# Shaping an antibody against an Arm DNA-binding domain

An arginine projects from a strand of the target, offering both a positive charge and a long hydrocarbon stem to the antibody loops around it. The target is an Arm DNA-binding domain-containing protein from Pseudomonadota, and the binder is an antibody Fv. Every structure and binding effect here is computed, and none is measured.

Target sequence: MAVLTDTKARHIKPDDKPLPHGGITGLTLHPSSVKGRGKWVFRYVSPVTQKRRNAGLGTYPEVSIAEAARTARIMCKMASESIAVWHSNRS

Starting binder: VH: EVQLVQSGAEVKKPGSSVKVSCKASGYISRMYTIHWVRQAPGQGLEWIGYIAPYNGDTKYAQKFQGRVTLTSDKSTSTAYMELSSLRSEDTAVYYCARGDLFDPILDVWGQGTTVTVSS VL: DIQMTQSPSSLSASVGDRVTITCRASEHIYEDLSWYQQKPGKVPKLLIYNADDLEEGVPSRFSGSGSGTDFTLTISSLQPEDVATYYCQHDDLENPTFGQGTRLEIK

The two are predicted to dock like this:
């Protein structure tokens, strides 16, 4: 799947389907009521609660495609490290 | 079983400070957040702020900015809320609640701590 | 800040009735909404998250729906133990605000 481009992102319209990032599973750009703007949403399974969650990462274009991707990668790493640290620290 | 156990009721004079503790126990990921919510007598729920013990990050509701301080002690799994410059309208039950990793989904609640501010 | 407005402020219904409580957000909040139940003298309890996901252990007569600005909590067949105040909450860390609450009583 091709990674989302600024050309495609800035033409998002209120009635469009959410646009997947394409490079990060669970990261999508959700349209807002305003053309060319959207909300970054990262879907994950919480290691704290074991619930499927949607985390908001800010608004496009104020949060760029690259910034959203960076944040989502950090969140993925934190979730993985939380599970690993929790498991390894138990006696 | 995950539990949050709070410190006991407090009676305070106007202008003083109160510090409420919230001890987490059970099988808890290190990546949880602790949120503080209060409820004045006969009133609704009011969000105060959160702390993430794993990195110390905090966020406060604007109404409480400058008067509230949230801290934690990872070695005892205890979070603390300190509220200063108390007024009679701060009389409420103060709850701690466990939040999800990145969201304020509050799935475990402490028993509440009654703080009464009177002269 | 995003305001959460619940309707009605209070209601009375009979056992077995279908009960609907609404929550309106002042801005588009996608599906970032949770519902809580607080029985008299008890601490709040999570019922629903992500607008329509039922928390483990919550009876199936409870359901949530909605997206954007308009959200609904439904009790399909009211039971006596459902007497409580119900709160919606915008469950995003940017401004996690509660609605003012809806008090539900039995006729």

H: and L: mark the binder's heavy and light chains, each numbered sequentially, and unprefixed residues belong to the target. Each candidate is built on and compared with the reference, the best design so far.

## Candidate 1: H:I105E

H:I105, in CDR-H3, rests against that arginine, R53. In predicted binding, glutamate here leaves the binder on par with the reference, so it is not kept. It adds a salt bridge to R53, but the cost of stripping water from the charges may cancel the gain.

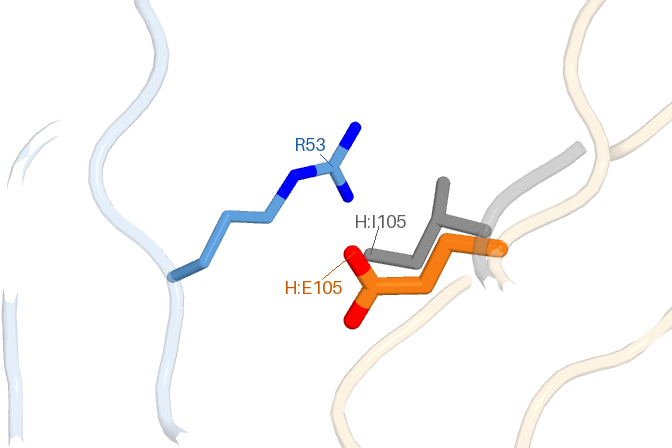
H:I105E beside R53, with the old side chain gray, the new one orange and the target blue. Throughout, dashed lines are the polar contacts of just the one model drawn; the text counts only contacts that most of the models share.

## Candidate 2: H:Y32M + H:D57N + H:D103N

H:Y32 touches V48, H:D57 has no lasting contact, and H:D103 forms a salt bridge with R53. The prediction classes this trio as affinity-enhancing, and it becomes the reference.

The pose shifts. H:M32 still meets V48, H:N57 stays free, and H:N103 hydrogen-bonds to Y44, while H:D100 loses its own bridge to R53. A neutral amide may suit the spot beside Y44 better than an acid, though no substitution can be credited alone.

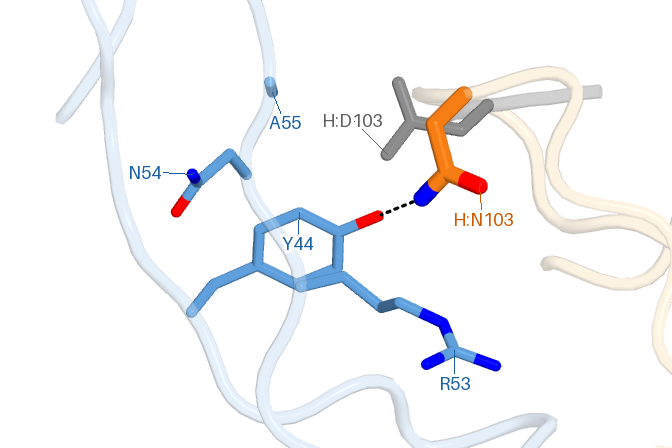
H:D103N with Y44, R53, N54 and A55.

## Candidate 3: H:Y27D + H:N103M + L:D32S

H:Y27 grazes P47, Q50 and S82, H:N103 bonds to Y44, and L:D32 pairs with K39. Introducing these substitutions is expected to lower binding, so the reference stands.

In a shifted pose, H:D27 sits free, H:M103 lies along Y44 and R53 through A55, and L:S32 only brushes N54. The added packing probably cannot repay the lost hydrogen bond and salt bridge.

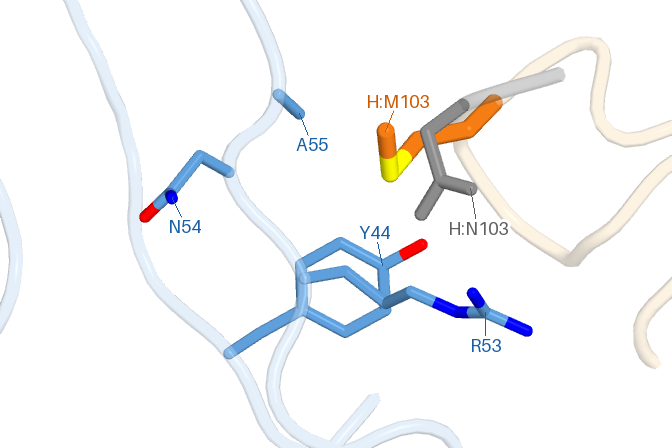
H:N103M with Y44, R53, N54 and A55.

## Candidate 4: L:Y30F

L:Y30, in CDR-L1, lies against target P31, S32, G38 and K39. The phenylalanine variant is no different from the reference in modelled binding and is set aside. The ring keeps all those neighbours except P31, suggesting that the hydroxyl adds little here.

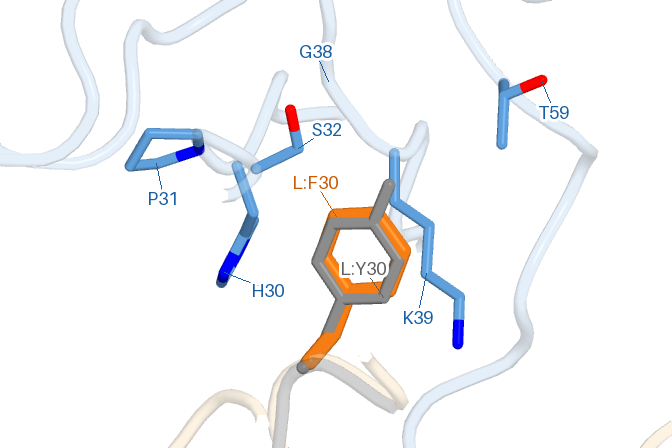
L:Y30F with target H30, P31, S32, G38 and K39.

## Candidate 5: H:F102M

H:F102, in CDR-H3, nestles among Y44, A55 and the helix residues M75 and M78. Methionine makes predicted binding inferior to that of the reference and is dropped. It reaches only A55 and M75, so a flexible chain seems to fill this hydrophobic patch less well than a broad ring.

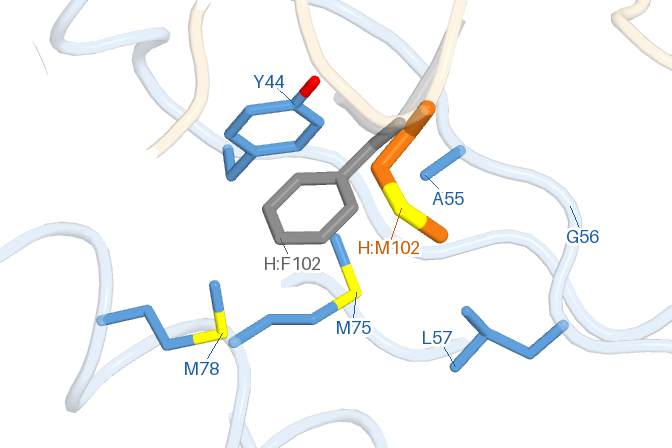
H:F102M with Y44, A55, M75 and M78.

## Candidate 6: H:A52R

H:A52, in CDR-H2, has no regular partner on the target. This mutant is computed to be affinity-enhancing and becomes the reference.

The arginine merely skims M78. Elsewhere, H:D100 regains its bonds to T49 and R53 while losing one to Y44, and H:L101 meets P47. The benefit may therefore be indirect, through the seating of CDR-H3.

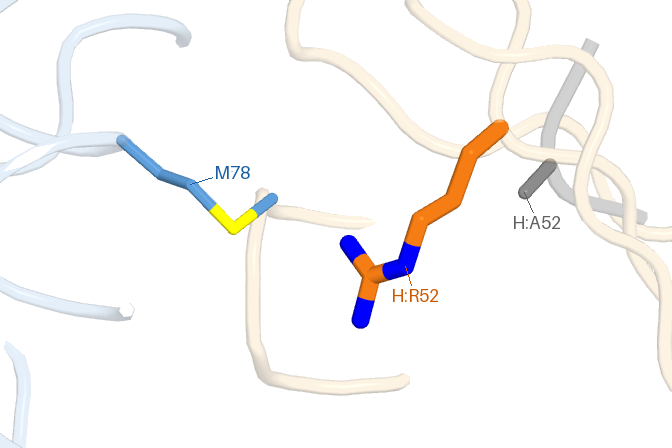
H:A52R with M78.

## Candidate 7: H:S29F + H:Y54K + L:N50I

H:S29 sits against V48, while H:Y54 and L:N50 lightly touch E81 and N54, respectively. Introducing all three substitutions is predicted to lower binding sharply, and none is kept.

H:K54 gains a salt bridge to E81 and L:I50 leans on N54, but the pose shifts and both H:F29 and H:R98 lose V48. Disturbing the hold on that loop plausibly outweighs the new contacts.

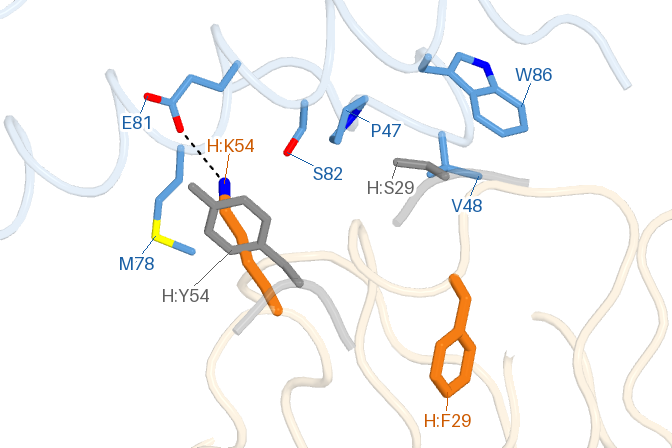
H:Y54K + H:S29F with V48, M78, E81 and W86.

## Candidate 8: H:D107T

H:D107, at the base of CDR-H3, only just reaches T49. The threonine variant is modelled as a far weaker binder and is discarded. That faint contact disappears, which hardly explains so large a loss. The aspartate may help hold the loop's shape.

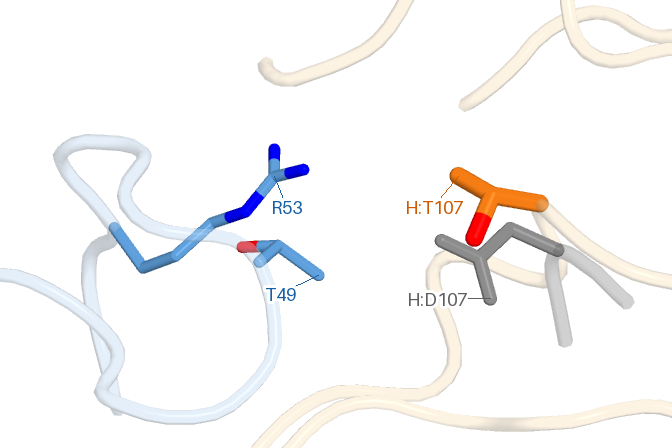
H:D107T with T49 and R53.

## Candidate 9: H:D100G + L:Y30D + L:D32K

H:D100 hydrogen-bonds to S46 and T49 and pairs with R53. L:Y30 touches target S32 and K39, and L:D32 bridges to K39. In predicted binding, this candidate is far inferior to the reference, which stays.

H:G100 only grazes V48, and both light-chain positions disengage. The likely cause is the removal of acids facing positive residues, perhaps compounded by a lysine placed near K39.

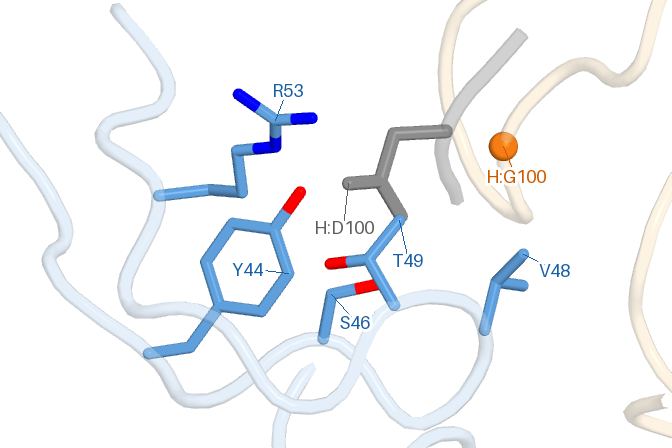
H:D100G with S46, V48, T49 and R53.

## Candidate 10: H:S29L

H:S29, in CDR-H1, tucks against V48. Leucine is classed by the prediction as strongly affinity-reducing and is rejected. It loses V48, while H:M31 leaves M78 and H:D100 releases T49. There seems to be too little room for a large side chain.

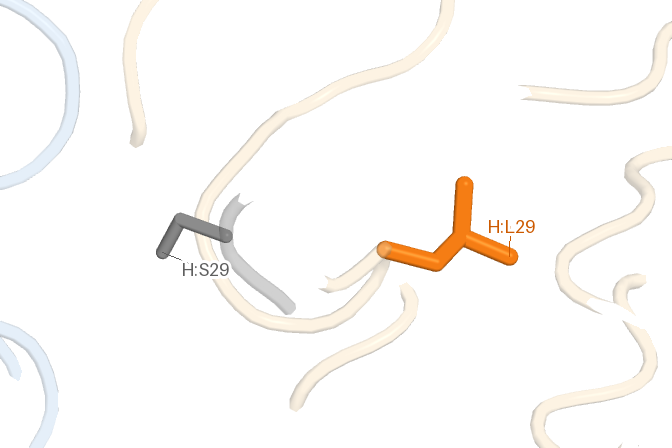
H:S29L, with the old binder laid onto the new pose and no target residue near enough to draw.

## Candidate 11: H:S29T

The same serine beside V48 now becomes threonine. Introducing it is expected to leave binding about intact, and the reference is unchanged. Threonine keeps V48 and hydrogen-bonds to the A84 backbone, while H:M31 loses P47. A small hydroxyl-bearing residue apparently fits, without net gain.

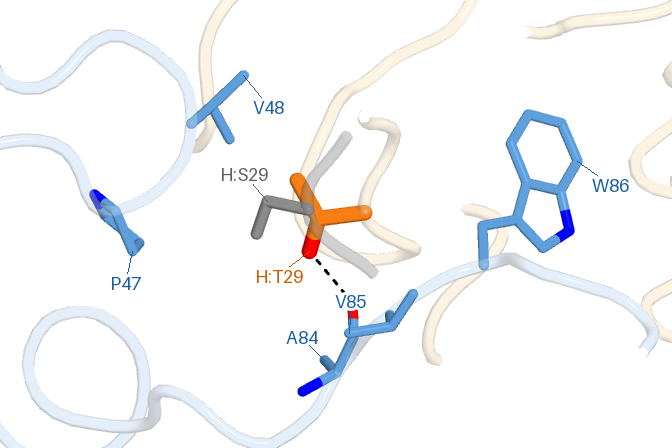
H:S29T with P47, V48 and A84.

## Candidate 12: L:Y30F

This substitution returns on a reference that now carries H:A52R, where L:Y30 touches target S32 and K39. The variant is predicted to be a stronger binder and becomes the reference.

L:F30 rests on target H30 and K39, and the distant H:I28 gains a backbone-to-backbone hydrogen bond with W86. The contrast with candidate 4 suggests that a substitution's value depends on the surrounding design.

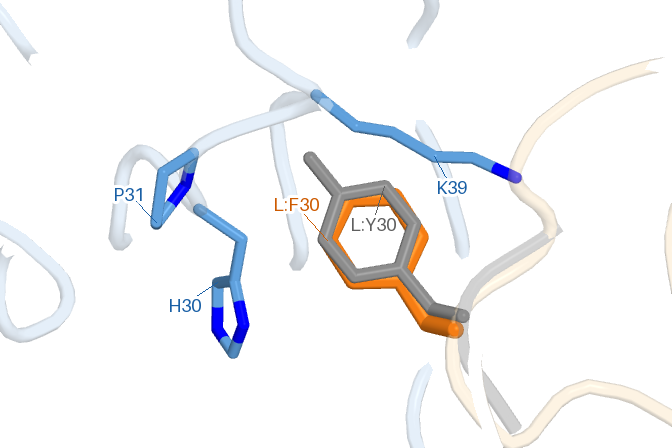
L:Y30F with target H30, P31 and K39, the old binder laid onto the new pose.

## Candidate 13: L:D32W

L:D32, in CDR-L1, holds the salt bridge to K39. Tryptophan makes computed binding inferior to that of the reference and is not adopted.

It spreads over K39, V41 and N54 through G56 and bonds to the N54 backbone, but the salt bridge goes and H:F102 loses A55. Matching the lysine's charge appears to matter more than covering surface.

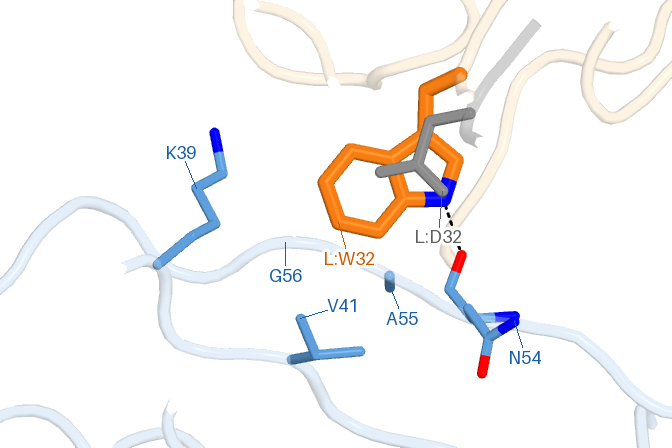
L:D32W with K39, V41, N54, A55 and G56.

## Candidate 14: H:R98K + H:L101Q + H:F102L

In CDR-H3, H:R98 touches V48, H:L101 meets P47, M78 and A79, and H:F102 fills its patch while bonding to Y44 through its backbone. The combination is predicted to be strongly affinity-reducing and is dropped.

H:K98 keeps V48, but H:Q101 trades P47 and A79 for M75, and H:L102 loses M78 and the backbone bond. Contacts from CDR-H1 to W86 are also lost. Poorer hydrophobic fit is a plausible cause, though the three effects cannot be separated.

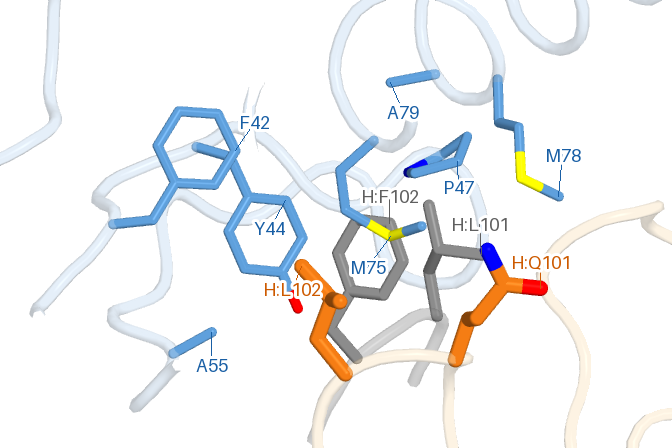
H:F102L + H:L101Q with Y44, P47, M75, M78 and A79.

## Candidate 15: H:R30H + H:L101N + L:F30R

H:R30 pairs with E81 and lies against W86, H:L101 touches P47, M78 and A79, and L:F30 meets target H30 and K39. Introducing this set is expected to lower binding greatly, so the reference holds.

The complex cannot be modelled reliably, leaving the new contacts unknown. A lost salt bridge, a polar group on a hydrophobic surface and a positive charge near K39 could each contribute.

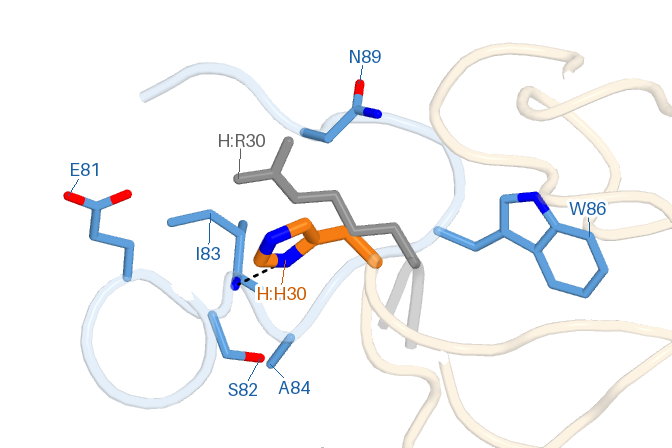
H:R30H with E81, S82 and W86.

## Candidate 16: H:P53V

H:P53, in CDR-H2, touches W86. The valine variant is much the same as the reference in predicted binding and is not kept. It leaves W86, and H:I28 and H:S77 leave H87, while H:Y54 gains M78. These contacts may be fairly exchangeable.

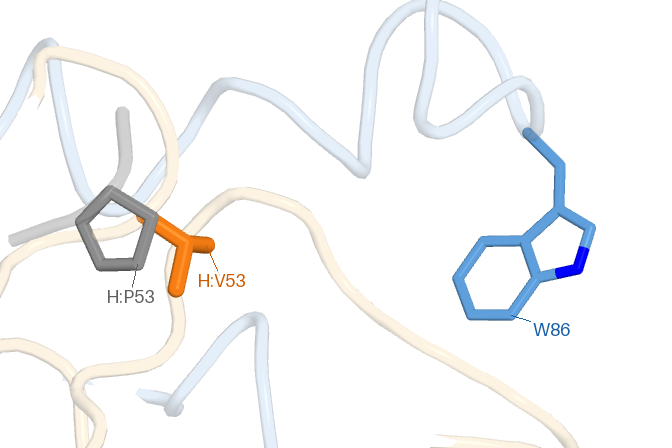
H:P53V with W86.

## Candidate 17: H:I28L + H:R30N + H:L101Y

H:I28 holds W86 and H87, H:R30 engages E81 and W86, and H:L101 sits among P47, M78 and A79. In modelled binding, the candidate is far inferior to the reference and is rejected.

The backbone bond of H:L28 moves from W86 to V85, and H:N30 bonds to S82 and I83 instead of E81. H:Y101 retains only M78, and H:D100 loses its bonds to T49 and R53. The new hydrogen bonds probably cannot offset an unseated CDR-H3.

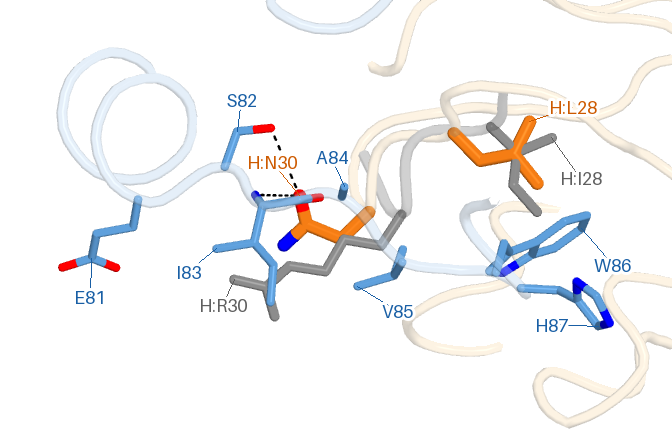
H:I28L + H:R30N with E81, S82, I83, V85, W86 and H87.

## The resulting design

Candidate 12 is the best overall. It carries H:Y32M + H:A52R + H:D57N + H:D103N + L:Y30F and is predicted to bind far better than the start, with a confidently modelled interface.

Final binder: VH: EVQLVQSGAEVKKPGSSVKVSCKASGYISRMMTIHWVRQAPGQGLEWIGYIRPYNGNTKYAQKFQGRVTLTSDKSTSTAYMELSSLRSEDTAVYYCARGDLFNPILDVWGQGTTVTVSS VL: DIQMTQSPSSLSASVGDRVTITCRASEHIFEDLSWYQQKPGKVPKLLIYNADDLEEGVPSRFSGSGSGTDFTLTISSLQPEDVATYYCQHDDLENPTFGQGTRLEIK

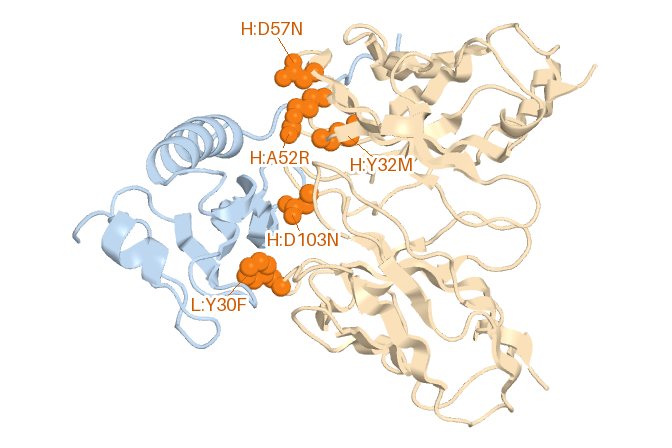
The whole final complex, with the target pale blue, the binder pale orange and the side chains that differ from the start as orange spheres.

## What this target wants

The predictions favor a CDR-H3 that combines hydrophobic fit with polar anchors: leucine at H:101 against P47, M78 and A79, phenylalanine at H:102 among Y44, A55, M75 and M78, and aspartate at H:100 for S46, T49 and R53. Asparagine at H:103 bonds to Y44 and N54. Of these four positions, only H:102 is tested alone.

Around that core, they favor serine or threonine at H:29 beside V48, an acid at L:32 facing K39 and, in the final background, phenylalanine at L:30. H:R52 and H:D107 are preferred despite little direct contact. H:I28, H:R30 and nearby framework residues surround W86, with H:R30 also pairing with E81.

The predictions argue against bulk at H:29, losing the ring at H:102, and trading the K39 salt bridge for more surface. They also hint, from combined substitutions only, that polar or larger residues at H:101 are best avoided.